Refining a helical minibinder against a MaoC-like protein

The target is a putative MaoC-like protein from Roseobacteraceae: MNLSPGRYGYHDLASGDCLVTGARVISAELIDDFARVSGDTYEIHMSDAAAQAKGFERRVAHGLLVLAVIDGLKNNAPARFDALASLGWTWRFVAPVLVGDTISARFVIREKRLTANGKRGITKITAQAMNQHGAIVQEGENGLIFDL

The starting binder has 84 residues: SATPEELAAEREEFEVFLRVAEEERESAEEQLENLQALLAEAEASGGPPSEIELIRQMIANTEQQIREKRQAEALLREMIAENS

The binder lays two helices across the target. Helix 1 reaches the target's Leu87, Ile122 and the stretch from Arg113 to Ala116. Helix 2 runs from the target's Asp33, Arg36 and Val37 to its Leu84, Arg120 and Ile145. All structures and binding effects here are computed from modelled interfaces, not measured. Each trial mutates the baseline, the best binder so far.

The first trial, F17L+L75Y, changes Phe17, which rests on target Leu87, and Leu75, which meets target Leu84, Arg120 and Ile145. This variant is predicted to be the weaker binder. Leu17 still reaches Leu87, but Tyr75 keeps only Leu84, so the ring may fit poorly.

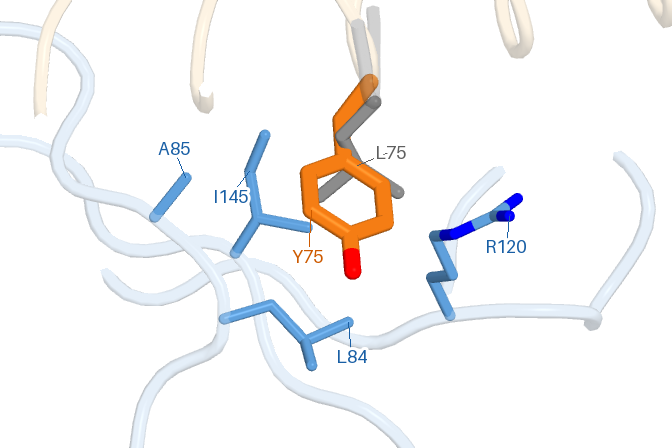
L75Y near target Leu84, Arg120 and Ile145, with the old side chain gray, the new one orange and target residues blue. In every panel, a dashed line is a polar contact in that particular model; the text goes by what most predictions agree on, which may be fewer bonds.

In L38T+M58F+M79I, Leu38 and Met58 start against target Val37, and Met79 against target Arg120 and Ile145. The change decreases predicted affinity. Phe58 adds target Phe34 and Ile79 keeps its partners, but Thr38 only grazes Val37 and binder Leu76 leaves target Leu87. Those hydrophobic losses may outweigh the gains.

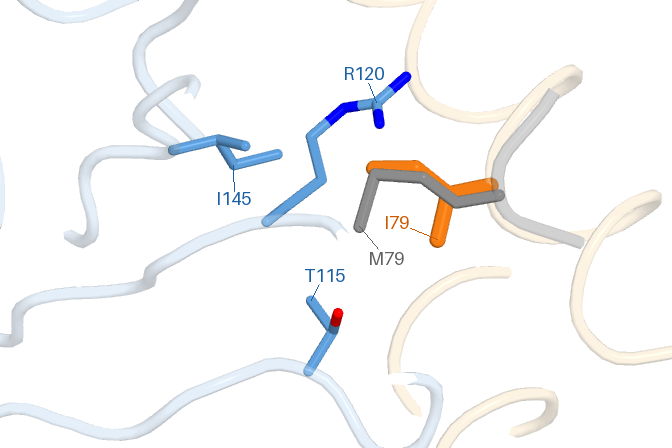
M79I with target Thr115, Arg120 and Ile145.

E10N+F14M replaces Glu10, which forms a salt bridge with target Arg113, lies against Thr115 and Ala116 and hydrogen-bonds to the Ala116 backbone, and Phe14, which contacts target Ile122. This binder is predicted to fall far short of the baseline. It has no reliable placement on the target. Shorter, uncharged asparagine probably cannot do glutamate's work, though Met14 may share the blame.

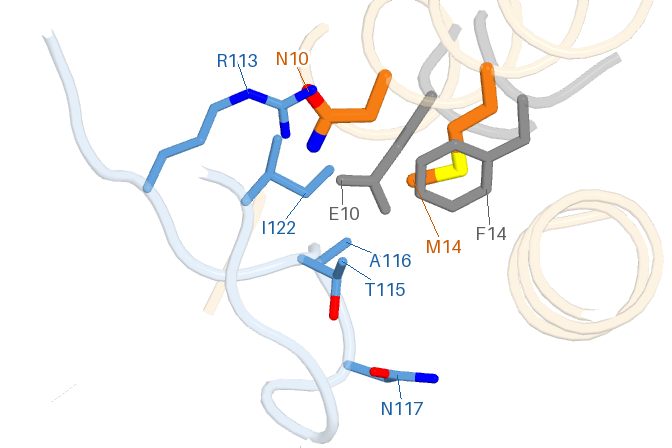
E10N+F14M with target Arg113, Thr115, Ala116 and Ile122.

F17Y+N61Q alters Phe17, on target Leu87, and Asn61, which has no steady partner. It is a predicted gain for binding and becomes the baseline. Tyr17 keeps Leu87, while Gln61 hydrogen-bonds to the backbone of target Ala68. Glutamine's extra methylene plausibly supplies the reach.

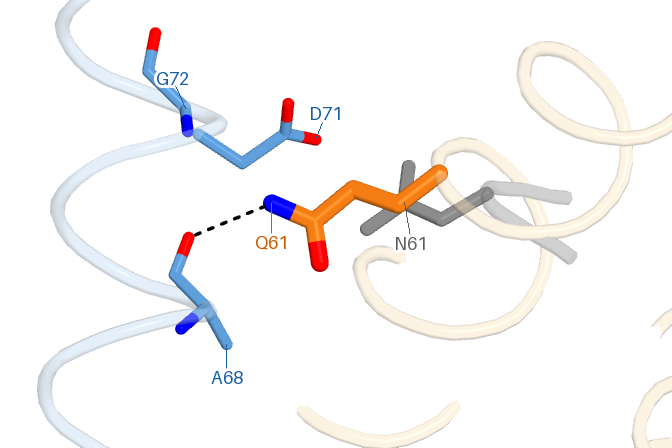
N61Q with target Ala68, Asp71 and Gly72.

E51A+L54A+L75F removes Glu51's salt bridge to target Arg36, Leu54's contact with target Asp33 and Phe34, and the leucine beside target Leu84, Arg120 and Ile145. The computed effect on binding is strongly detrimental. Both alanines scarcely reach the target, and Phe75, like tyrosine, keeps only Leu84. Polar bonds from binder Ser50, Gln61 and Glu82 also vanish, suggesting that helix 2 loosens along its length.

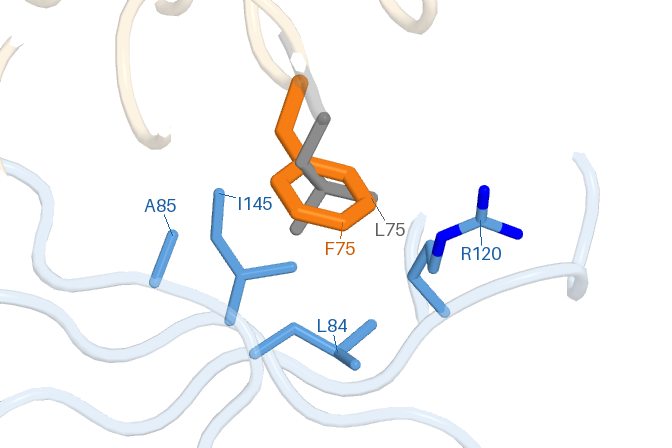
L75F with target Leu84, Arg120 and Ile145.

Consider F14W, at the phenylalanine touching target Ile122. It is predicted to help binding and is carried forward. Trp14 keeps Ile122, while binder Leu7 gains target Asn117 and binder Gln64 hydrogen-bonds to target Asn75. The larger ring may fill this hydrophobic spot better and subtly reseat the binder.

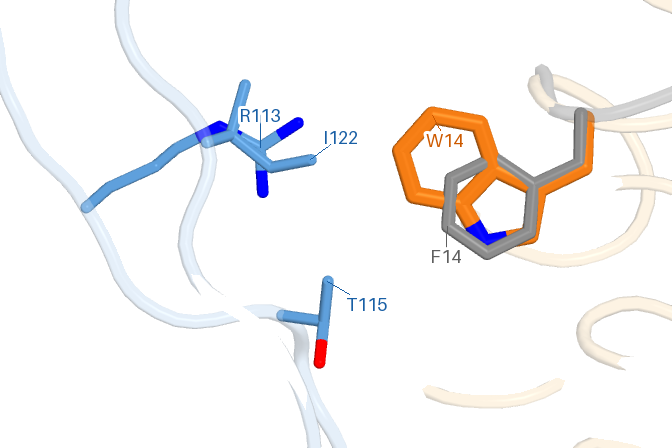
F14W with target Arg113, Thr115 and Ile122.

S50P+Q71S changes Ser50, which touches target Glu29 and hydrogen-bonds to Asp33, and Gln71, which now only brushes target Leu84. The variant is modelled as a much weaker binder. Pro50 is barely in contact with Asp33, and Ser71 has no steady partner. Proline cannot donate a hydrogen bond, a likely cost beside this carboxylate.

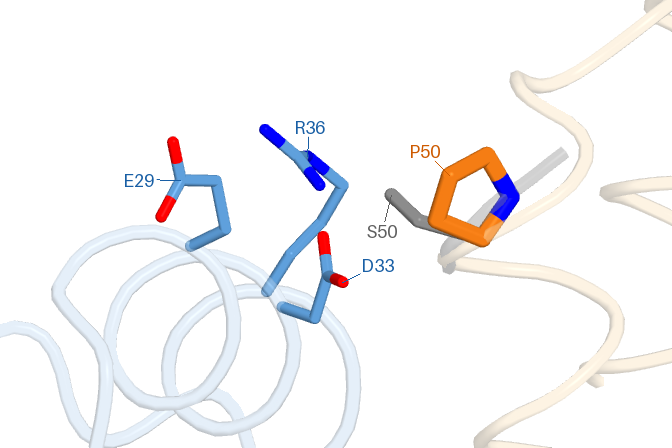
S50P with target Glu29, Asp33 and Arg36.

E10M+K69D replaces Glu10, the partner of target Arg113, Thr115 and Ala116, and Lys69, which skims target Gly88. The change sharply decreases predicted affinity. Again the model cannot place the binder with confidence. Both variants lacking Glu10 behave this way, which implicates the acid, although neither isolates it.

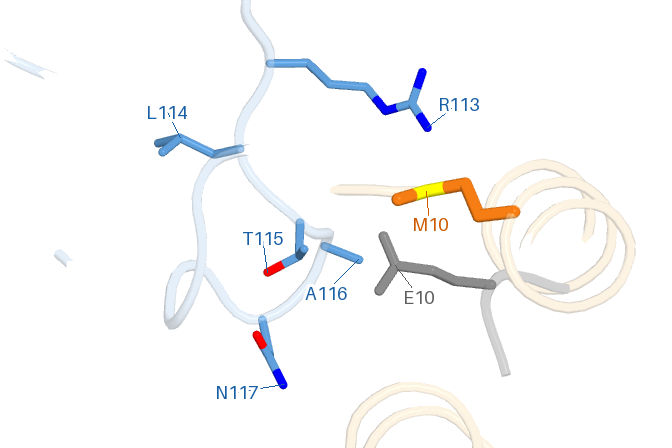
E10M with target Arg113, Thr115 and Ala116.

V20K+E78Q alters Val20, which has no stable target contact, and Glu78, salt-bridged to target Arg120. This binder is predicted to outbind the baseline and replaces it. Lys20 lightly touches the target from Leu87 to Thr90, Gln78 gives up the bridge, and binder Leu38 regains target Val37. These contacts do not clearly explain the gain.

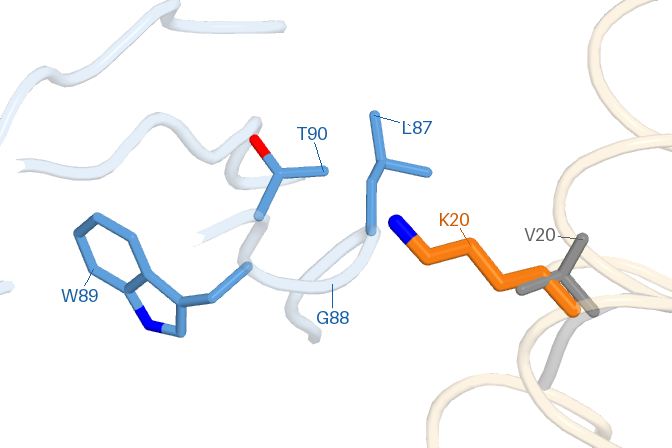
V20K with target Leu87, Gly88, Trp89 and Thr90.

I55A trims an isoleucine lying against target Val37. It is predicted to be about binding-neutral, so the baseline stays. Ala55 hardly reaches Val37, but binder Leu54 picks up target Leu30, perhaps compensating.

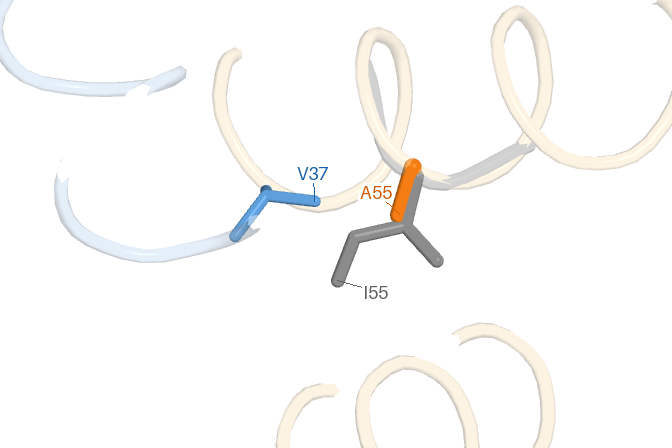
I55A with target Val37.

In Y17F+Q64R+L76G, Tyr17 starts on target Leu87, Gln64 grazes target Asn75, and Leu76 grazes target Leu87 and Ile145. The modelled effect is strongly detrimental. Phe17 keeps Leu87 and Arg64 gains a salt bridge to target Asp71, but Gly76 has no steady contact. Binder Glu10 and Glu13 both lose target Arg113, and Trp14 shifts from target Ile122 to Ile145. Glycine may destabilize helix 2 and disturb the seating of helix 1.

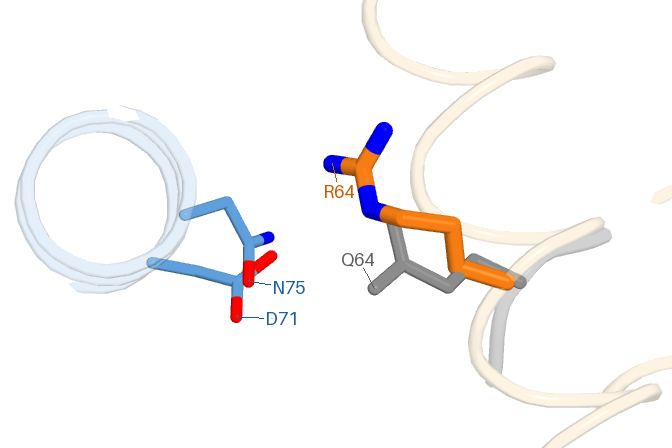
Q64R with target Asp71 and Asn75.

Consider E13Y+L76K, where Glu13 is salt-bridged to target Arg113 and Leu76 lightly meets target Leu87 and Ile145. It is predicted to hurt binding badly. No dependable bound arrangement emerges. Possible causes are a bulky ring replacing the acid and a charge placed beside hydrophobic residues.

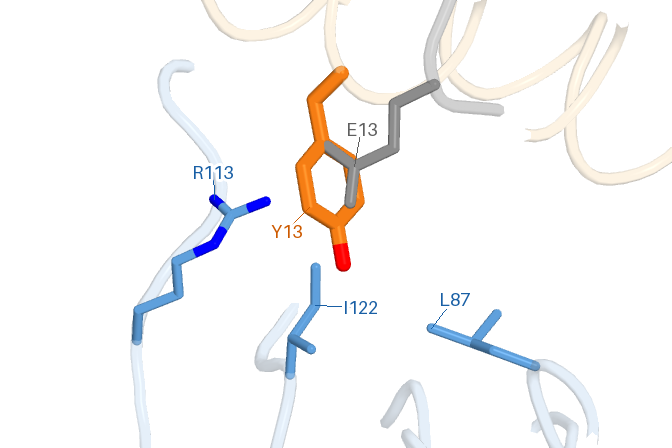
E13Y with target Leu87, Arg113 and Ile122.

Q57E+M58L+L75V changes Gln57, just within reach of target Arg24, Met58, on target Phe34 and Val37, and Leu75, on target Leu84, Arg120 and Ile145. The variant is the stronger binder by prediction and becomes the baseline. Glu57 forms a salt bridge with Arg24, Leu58 makes only light contacts, and Val75 settles against target Ala85 and Ile145. The new charge pair is a plausible contributor, and valine, unlike the aromatics, preserves the Ile145 contact.

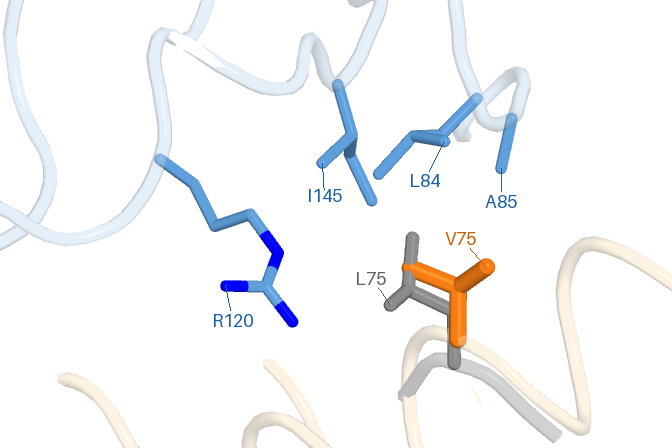
L75V with target Leu84, Ala85, Arg120 and Ile145.

A21S+G47A changes a helix 1 alanine and a loop glycine, neither in steady contact with the target. It leaves predicted affinity essentially unaltered and is not kept. The new residues also lack partners, which probably explains the result.

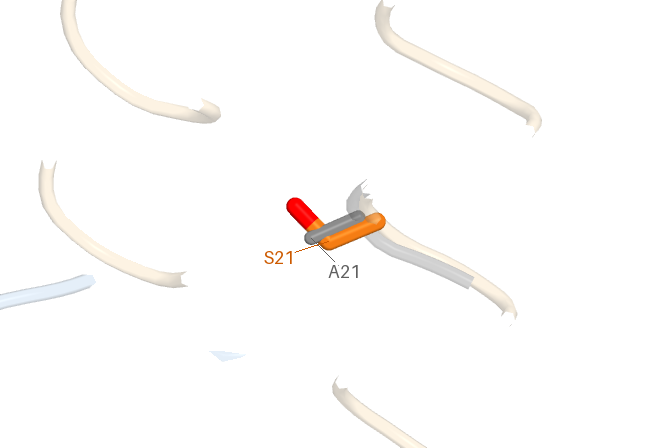
A21S, with no target residue close enough to draw.

E51L replaces the glutamate that lies along target Arg36 and forms a salt bridge with it. This binder roughly matches the baseline in predicted binding and is set aside. Leu51 lies against target Asp33 and Arg36, and its backbone hydrogen-bonds to Asp33. These contacts apparently substitute for the charge pair.

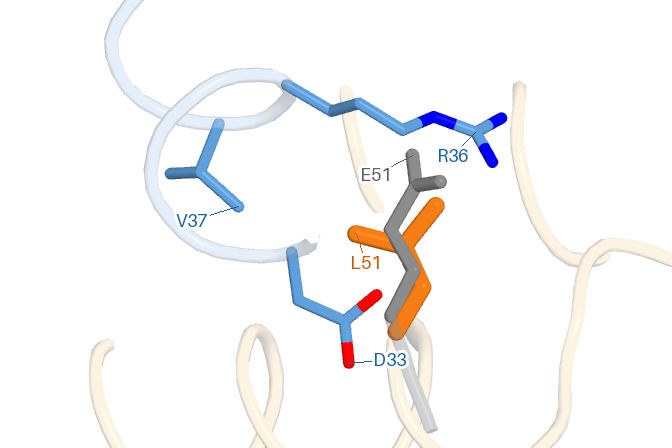
E51L with target Asp33, Arg36 and Val37.

A72L enlarges an alanine that skims target Ala85 and Ser86. It is computed to be about binding-neutral, and the baseline stands. Leu72 nestles against target Ala85, Ser86 and Leu87, but binder Glu13 loses its bridge to target Arg113, so the effects may cancel.

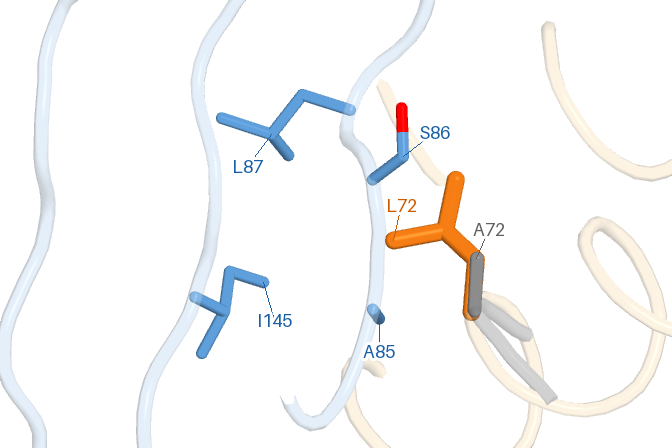
A72L with target Ala85, Ser86 and Leu87.

Y17F+E51L+I55V alters the partners of target Leu87, Arg36 and Val37, respectively. The predicted effect is about neutral, so it is not adopted. Phe17 keeps Leu87, Leu51 repeats its earlier contacts, and Val55 loosens from Val37 as binder Leu58 closes in. Tyr17's hydroxyl seems dispensable, hinting that N61Q drove the gain from F17Y+N61Q.

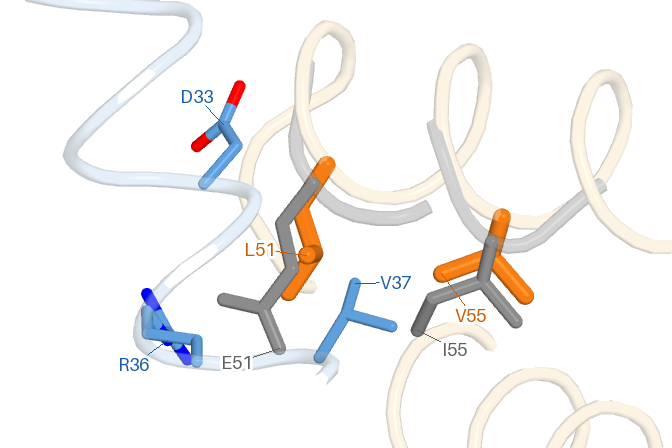
E51L+I55V with target Asp33, Arg36 and Val37.

The best design carries F14W+F17Y+V20K+Q57E+M58L+N61Q+L75V+E78Q and is predicted to bind far better than the start, with a confidently modelled interface: SATPEELAAEREEWEVYLRKAEEERESAEEQLENLQALLAEAEASGGPPSEIELIRELIAQTEQQIREKRQAEAVLRQMIAENS

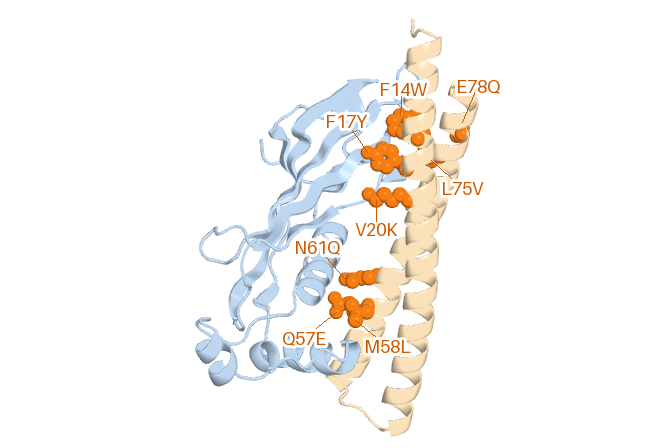
The final complex, with the target pale blue, the binder pale orange and mutated side chains as orange spheres.

On helix 1, the predictions favor glutamates at binder positions 10 and 13 facing target Arg113, with Glu10 also holding the Ala116 backbone. They favor tryptophan at 14 against target Ile122 and Leu87, the only gain traced to a single mutation, and either aromatic tried at 17 against Leu87.

On helix 2, they favor a hydrogen-bond donor at 50 for target Asp33, leucine at 54 for target Leu30 and Phe34, an acid at 57 for target Arg24, and glutamine at 61 for the target's Ala68 backbone. Further along, the favored design has a compact aliphatic residue at 75 and methionine at 79 against target Ile145, with Glu82 paired to target Arg120. Position 51 accepts glutamate or leucine, and 55 tolerates smaller side chains.

The predictions argue against removing Glu10, proline at 50, alanine at 54, aromatics at 75, and glycine or lysine at 76, although each was tried only alongside other mutations. They also suggest that a new contact is worth little if it displaces those around target Arg113.